# A nanobody against a RidA family protein

Our target is a RidA family protein from Pseudomonadota, possibly one domain of it: MNNEEIVRSGTTARWSDTVAWNGLLFLCEVPEKLDADIAAQAREMLGMLAKRLADNDSSPERLLSVTIYLPQAQDLARFNEIWEAWLPASCAPVRACIHAALTNPLMRVEIQAMAARRHSAH

Our starting binder is a nanobody of 113 residues: QVQLQESGGGLVQPGGSLRLSCAASGTLSTNYFLGWYRQAPGKERELVASIYPGDITFYAESVEGRFTISRDNVKNTLYLQMNSLKPEDTAMYYCRDSATDSWGQGTQVTVSS

Here is the predicted structure of the unmutated complex.
Amino acid sequence: MNNEEIVRSGTTARWSDTVAWNGLLFLCEVPEKLDADIAAQAREMLGMLAKRLADNDSSPERLLSVTIYLPQAQDLARFNEIWEAWLPASCAPVRACIHAALTNPLMRVEIQAMAARRHSAH
Amino acid sequence: QVQLQESGGGLVQPGGSLRLSCAASGTLSTNYFLGWYRQAPGKERELVASIYPGDITFYAESVEGRFTISRDNVKNTLYLQMNSLKPEDTAMYYCRDSATDSWGQGTQVTVSS
Repeated sequence: MNNEEIVRSGTTARWSDTVAWNGLLFLCEVPEKLDADIAAQAREMLGMLAKRLADNDSSPERLLSVTIYLPQAQDLARFNEIWEAWLPASCAPVRACIHAALTNPLMRVEIQAMAARRHSAH
Repeated sequence: QVQLQESGGGLVQPGGSLRLSCAASGTLSTNYFLGWYRQAPGKERELVASIYPGDITFYAESVEGRFTISRDNVKNTLYLQMNSLKPEDTAMYYCRDSATDSWGQGTQVTVSS
């Protein structure tokens, strides 16, 4: 598979779950259990992110850039504790963390990420 | 407060195998990253394997296919099975539980002919 091919997974009329191109992986994750607090929503979302990275030849230490959407500004400190514990040492990506309303008002967090994929010898 | 103790290192010939263990004094994290790092003399510590909730595992390219990380929640122990060992795998190996920012004391692995 050449590096210029765009590979999409989980494609609907409105989005794809992942898009890969030229060794880069693009994705977004949101929590599903929206009746939970920020800690539970963040842990679920980051667990989904780890799984998506693993399924796409990537990993948390290969994250390049993330944008964190955090509608409630008071959630920042708790989210940061969970985020820092989730990352391996010395591998934090470029990060923006912004206060913005999300389309579902129960959603306490969303992440948009770009990661480097590993090259396969086969 | 969790304390970590690595064991299982030693001297092996190239192509040999070792199994490293990391015993925790408290409960190993089930919500966060657990990992094995290694540090060769004069080099920075590097992540070689990690495991996340749901048994999602990651490996450094240099060890993929040869090393296997696993955990036993009953024994409260993290493992690293190392097969097909090479001289470049020679290093001090450390386990880490990211929830507590804890490091173990390390266990030496030496691969030489």

Numbering runs sequentially along each chain, without an antibody scheme. Every structure and binding outcome here is computed rather than measured.

Let's look at the site. The target offers a helix running from R43 to A54, a neighbouring patch at S58, S59 and P60, and a second helix that ends at A85 and W86 and continues into a loop, L87 to A89. Its R118 lies at the edge.

The nanobody's CDR1 puts Y32 beside the target's R43 and A85, and F33 against P88. From CDR2, Y52, I56 and F58 cover the area around the target's A50, while S98 in CDR3 hydrogen bonds to the backbone of A85. The framework reaches the target's P88, A89 and R118. Each mutant makes one change to the current lead, the best design up to that point.

## CDR1 and CDR3, facing R43, A85 and P88

We begin in CDR1 with N31Q. Predicted affinity: essentially unaltered. The binder's asparagine only grazes the target's R43, and glutamine, the same amide on a longer arm, does likewise. Elsewhere, the binder's F58 loses contact with the target's L53, at no apparent cost. We keep the starting design.

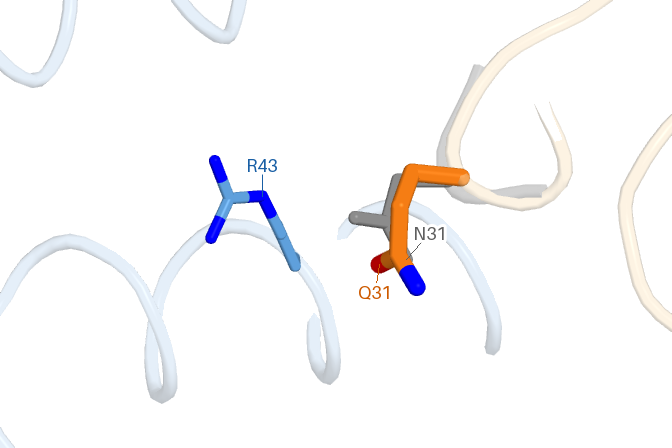
N31Q beside the target's R43, with the old side chain in gray, the new one in orange and target residues in blue, as in all the close-ups. The close-ups each come from a single predicted structure, whose polar contacts are dashed; the text counts only contacts that most of the models share.

Carrying S98E in CDR3, the nanobody is predicted to be a much weaker binder than the current lead. Serine hydrogen bonds to the backbone of the target's A85, but with glutamate the complex cannot be placed reliably. A larger, charged group may simply not fit so close to the end of that helix.

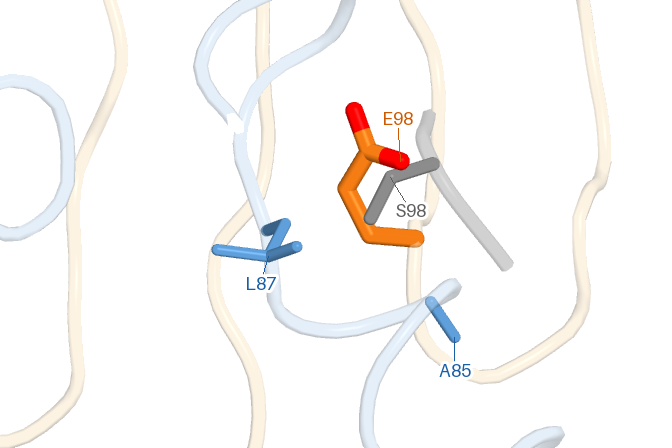
S98E, with the target's A85 and L87.

The thing to know about F33E, in CDR1, is that it greatly weakens the predicted interaction. Phenylalanine rests against the target's P88, whereas glutamate yields no dependable binding geometry. A proline ring offers a carboxylate nothing to pair with, so burying the charge there is plausibly expensive.

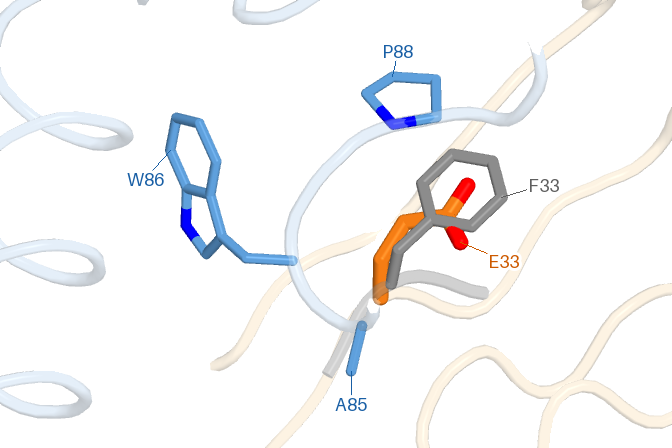
F33E, with the target's A85, W86 and P88.

The F33R variant also engages the target less strongly in the model, though the drop is smaller. Again the ring that touches the target's P88 is gone, and the binder's placement becomes uncertain. Both signs of charge fare poorly, which suggests that this spot is ill suited to a charged group. The starting design stays.

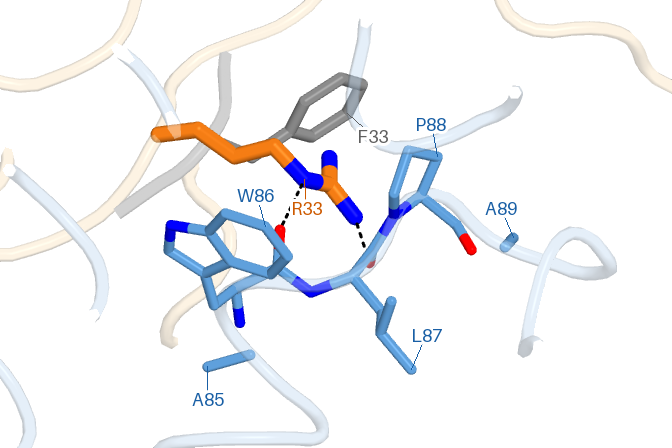
F33R, with the target's stretch from A85 to A89.

## Around the CDR loops

Now to CDR2, and G54E. Predicted affinity: improved. Neither glycine nor glutamate makes a lasting contact with the target, although the binder's F33 now also touches the target's W86. The glutamate might influence the loop's shape or the overall charge, but the contacts do not settle why it helps. G54E joins the current lead.

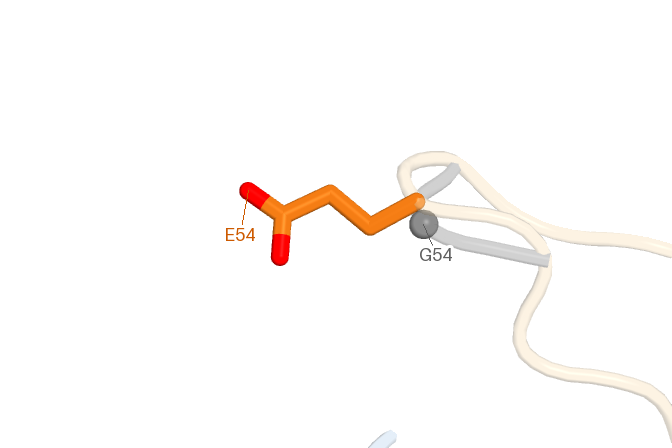
G54E, with no target residue near enough to be drawn.

With S98M in CDR3, we expect a far weaker binder than the current lead. The serine's hydrogen bond to the backbone of the target's A85 is given up, and no credible complex emerges. Methionine is uncharged and fares as poorly as glutamate, so size looks like the shared problem. We keep serine.

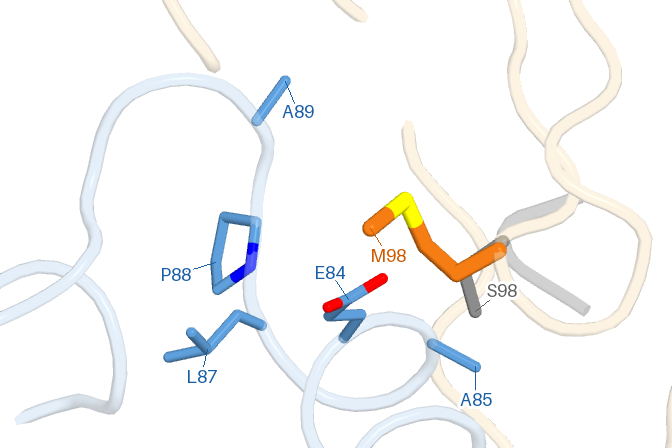
S98M, with the target's E84, A85 and L87 to A89.

What Y32W does, in CDR1, is weaken the predicted interaction. Tyrosine hydrogen bonds to the target's R43 and leans on I82 and A85. Tryptophan spreads over R43, L46, I82, A85 and W86, but drops that hydrogen bond, and the neighbouring binder residue F33 loses its contact with W86. Notice that touching more of the target need not help: the bigger ring may be displacing its neighbour. Tyrosine stays.

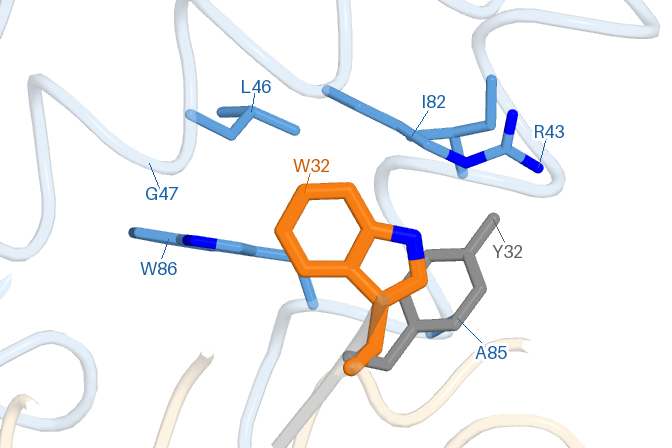
Y32W, with the target's R43, L46, G47, I82, A85 and W86.

Next door, the N31R variant is modelled to engage the target much less strongly than the current lead. Here the asparagine lies against the target's R43, and arginine leaves the binding arrangement unresolved. Since neutral glutamine is tolerated, the likely trouble is setting one positive charge beside another. We leave this change behind.

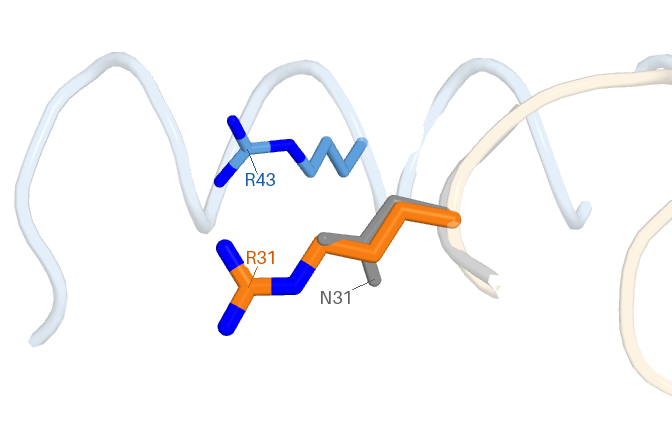
N31R, beside the target's R43.

## CDR2 around P60, and CDR3 near A85

Take Y52V, in CDR2. Predicted affinity: severely compromised. The tyrosine does two jobs, nestling against the target's A50, P60 and W86 while hydrogen bonding to the backbone of W86. With valine, the model finds no convincing way to dock. A short, branched side chain presumably neither fills the space nor supplies the bond.

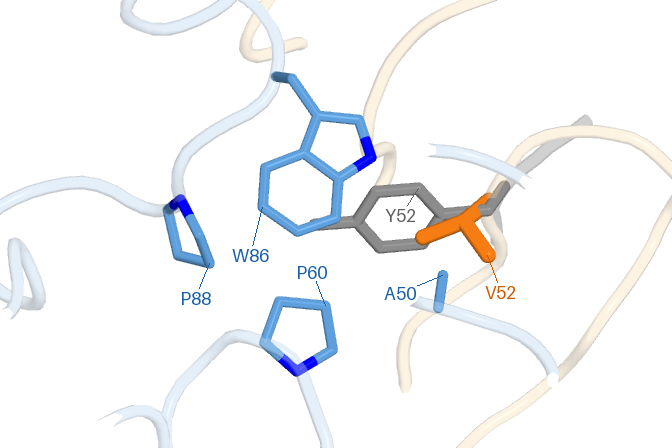
Y52V, with the target's A50, P60, W86 and P88.

Carrying Y52L instead, the nanobody is again predicted to bind far more weakly. Leucine reaches further than valine, yet the complex remains ill defined. Hydrophobic bulk alone seems unable to replace a flat ring whose hydroxyl can reach the target's W86 backbone. Neither replacement is kept.

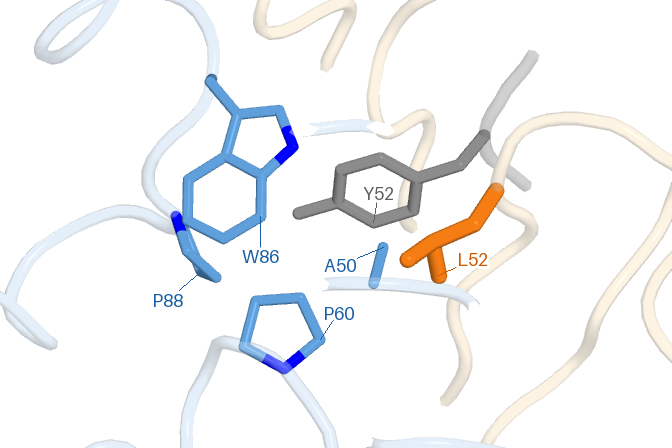
Y52L, with the target's A50, P60, W86 and P88.

The point about A99E, in CDR3, is that it strengthens the predicted interaction. Alanine just brushes the target's A85, and glutamate has no persistent partner at all. Meanwhile the binder's Y32 gains a contact with the target's W86. As with G54E, any benefit appears indirect, and its cause is unclear. The current lead now carries both glutamates.

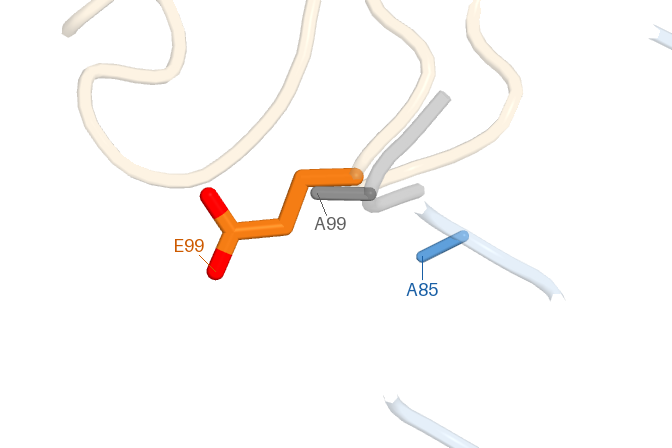
A99E, near the target's A85.

Back in CDR2, the F58L variant engages the target far less strongly in the prediction. Phenylalanine covers a broad patch of the target: A50, L53, A54, S58, S59 and P60. Leucine gives no trustworthy complex. It keeps the nonpolar character, so the loss probably reflects the ring's size and flat shape. Phenylalanine stays.

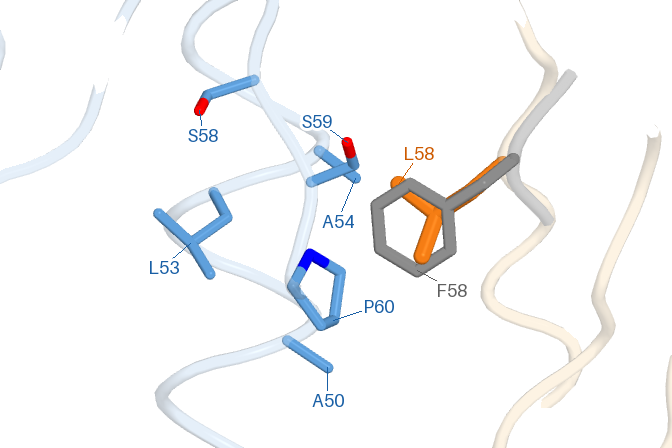
F58L, with the target's A50, L53, A54 and S58 to P60.

## The A85 to A89 stretch and the P60 patch

We return to CDR1 with F33Q. Predicted affinity: improved. In the current lead, phenylalanine presses on the target's W86, L87 and P88, while glutamine only skims A85, W86 and P88. The gains appear elsewhere. The binder's Y37 and R96 settle against the target's A89, and R96 hydrogen bonds to the backbone of L87.

A slimmer side chain may let this target loop sit closer. Glutamine is also neutral, which could explain the contrast with glutamate and arginine, though those were tried on the starting design. F33Q is carried forward.

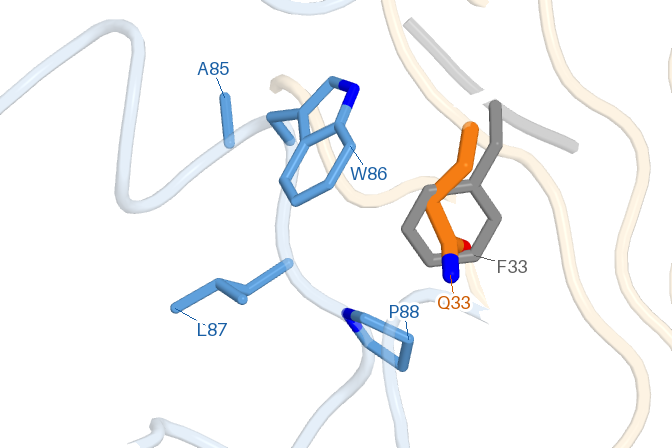
F33Q, with the target's A85, W86, L87 and P88.

With F58K in CDR2, the expected result is a much weaker binder than the current lead. The ring spanning the target's A50 to P60 patch gives way to a flexible, charged chain, and the model cannot settle on a complex. Lysine probably loses the broad cover, as leucine would, and adds a charge that this uncharged patch cannot satisfy. It is not kept.

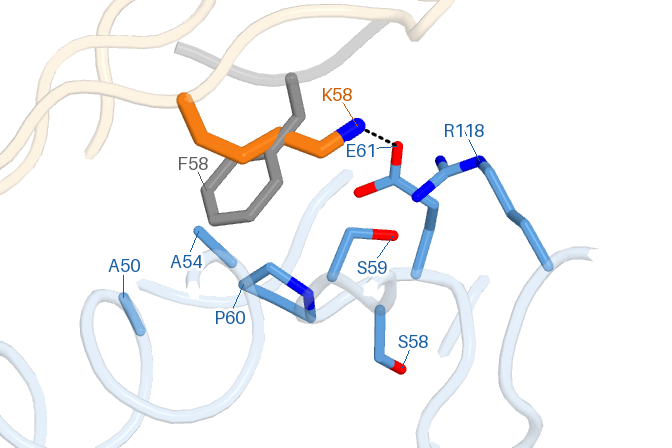
F58K, with the target's A50, A54, S58 to E61 and R118.

As for S98G, in CDR3, it strengthens the predicted interaction. Serine touches the target's A85 and hydrogen bonds to its backbone, whereas glycine makes only glancing contact with E84 and A85. But the binder's Q33 now forms a backbone-to-backbone hydrogen bond with A85 and sits against P88.

Removing the side chain seems to let CDR1 move in, which fits the poor showing of the larger glutamate and methionine. The serine's hydrogen bond is evidently dispensable. S98G enters the current lead.

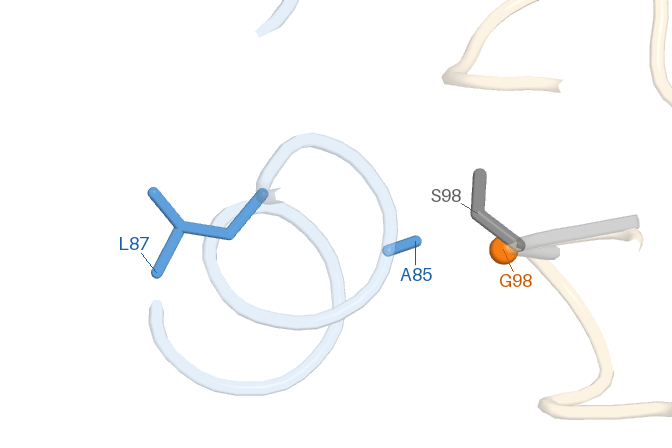
S98G, with the target's A85 and L87.

Made again, now alongside G98, the F58K variant is still modelled to engage the target far less strongly. Phenylalanine here contacts the target's A50, A54, S58, S59 and P60, and lysine once more produces no reliable placement. The gain elsewhere does not appear to make this ring expendable, so it stays.

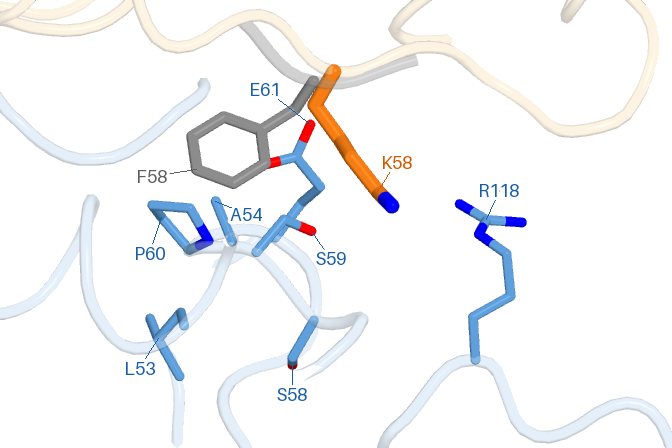
F58K on the lead carrying G98, with the target's L53, A54, S58 to E61 and R118.

Consider S50I, in CDR2. Predicted affinity: compromised. Serine hardly reaches the target's P88, and isoleucine makes firm contact with it. However, the binder's Q33 loses its own contact with P88 and its backbone-to-backbone bond with A85. Instead it touches W86 and makes other hydrogen bonds to the backbones of A85 and L87. Isoleucine may be crowding Q33 out of a better arrangement. We retain serine.

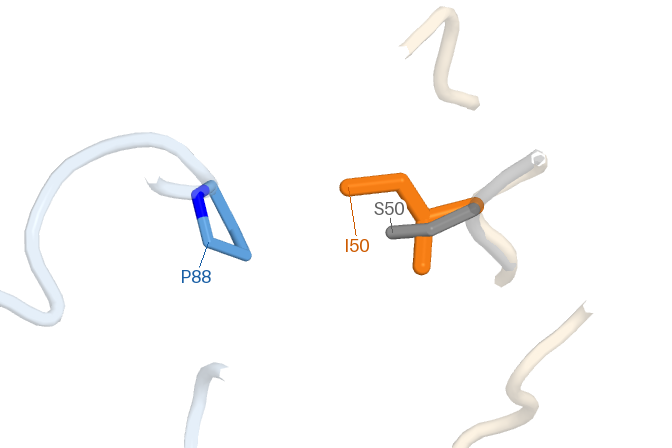
S50I, beside the target's P88.

Carrying Y52R, also in CDR2, the nanobody is predicted to be a far weaker binder than the current lead. Tyrosine lies against the target's P60 and W86 and bonds to the W86 backbone, while arginine leaves the docking in doubt. Arginine has length and can donate hydrogen bonds, but like valine and leucine it lacks the aromatic ring this space seems to need. The change is dropped.

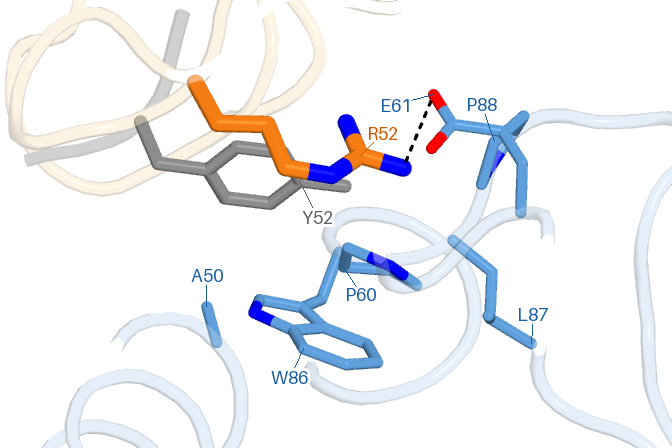
Y52R, with the target's A50, P60, E61 and W86 to P88.

## The whole interface

The best design overall carries F33Q, G54E, S98G and A99E. It is predicted to bind far better than the starting nanobody, and its interface is modelled with confidence.

Here is its sequence: QVQLQESGGGLVQPGGSLRLSCAASGTLSTNYQLGWYRQAPGKERELVASIYPEDITFYAESVEGRFTISRDNVKNTLYLQMNSLKPEDTAMYYCRDGETDSWGQGTQVTVSS

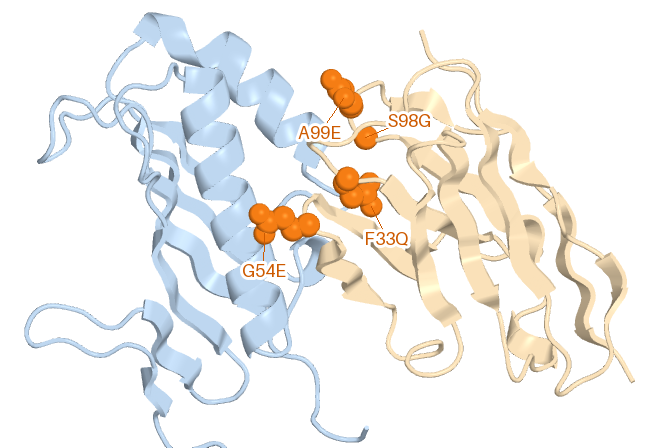
The final complex, with the target in pale blue, the binder in pale orange and the side chains that differ from the start as orange spheres.

So what does this target want? The predictions favor aromatic rings at binder positions 52 and 58: tyrosine against the target's P60 and W86, bonded to the W86 backbone, and phenylalanine across A50, A54 and S58 to P60. Every aliphatic or positively charged replacement tried there costs heavily. At binder position 32 they prefer tyrosine to tryptophan, lying against the target's R43, I82, A85 and W86.

Along the target's A85 to A89, the predictions favor room and backbone hydrogen bonds. That means neutral glutamine at binder position 33, glycine at 98 and a small serine at 50. In that arrangement, the binder's Q33, R96 and Y37 bond to the backbones of A85, L87 and A89, respectively. At the edge, the binder's Y59 and E64 hold the target's R118, and the binder's E61 bonds to the backbone of H119, though no mutant tests those positions. Glutamates at binder positions 54 and 99 are favored too, without a steady contact to explain them.

The predictions argue against charge at binder position 33, arginine at 31 beside the target's R43, and added bulk at 32, 50 or 98. When a change gains contacts, check what its neighbours lose.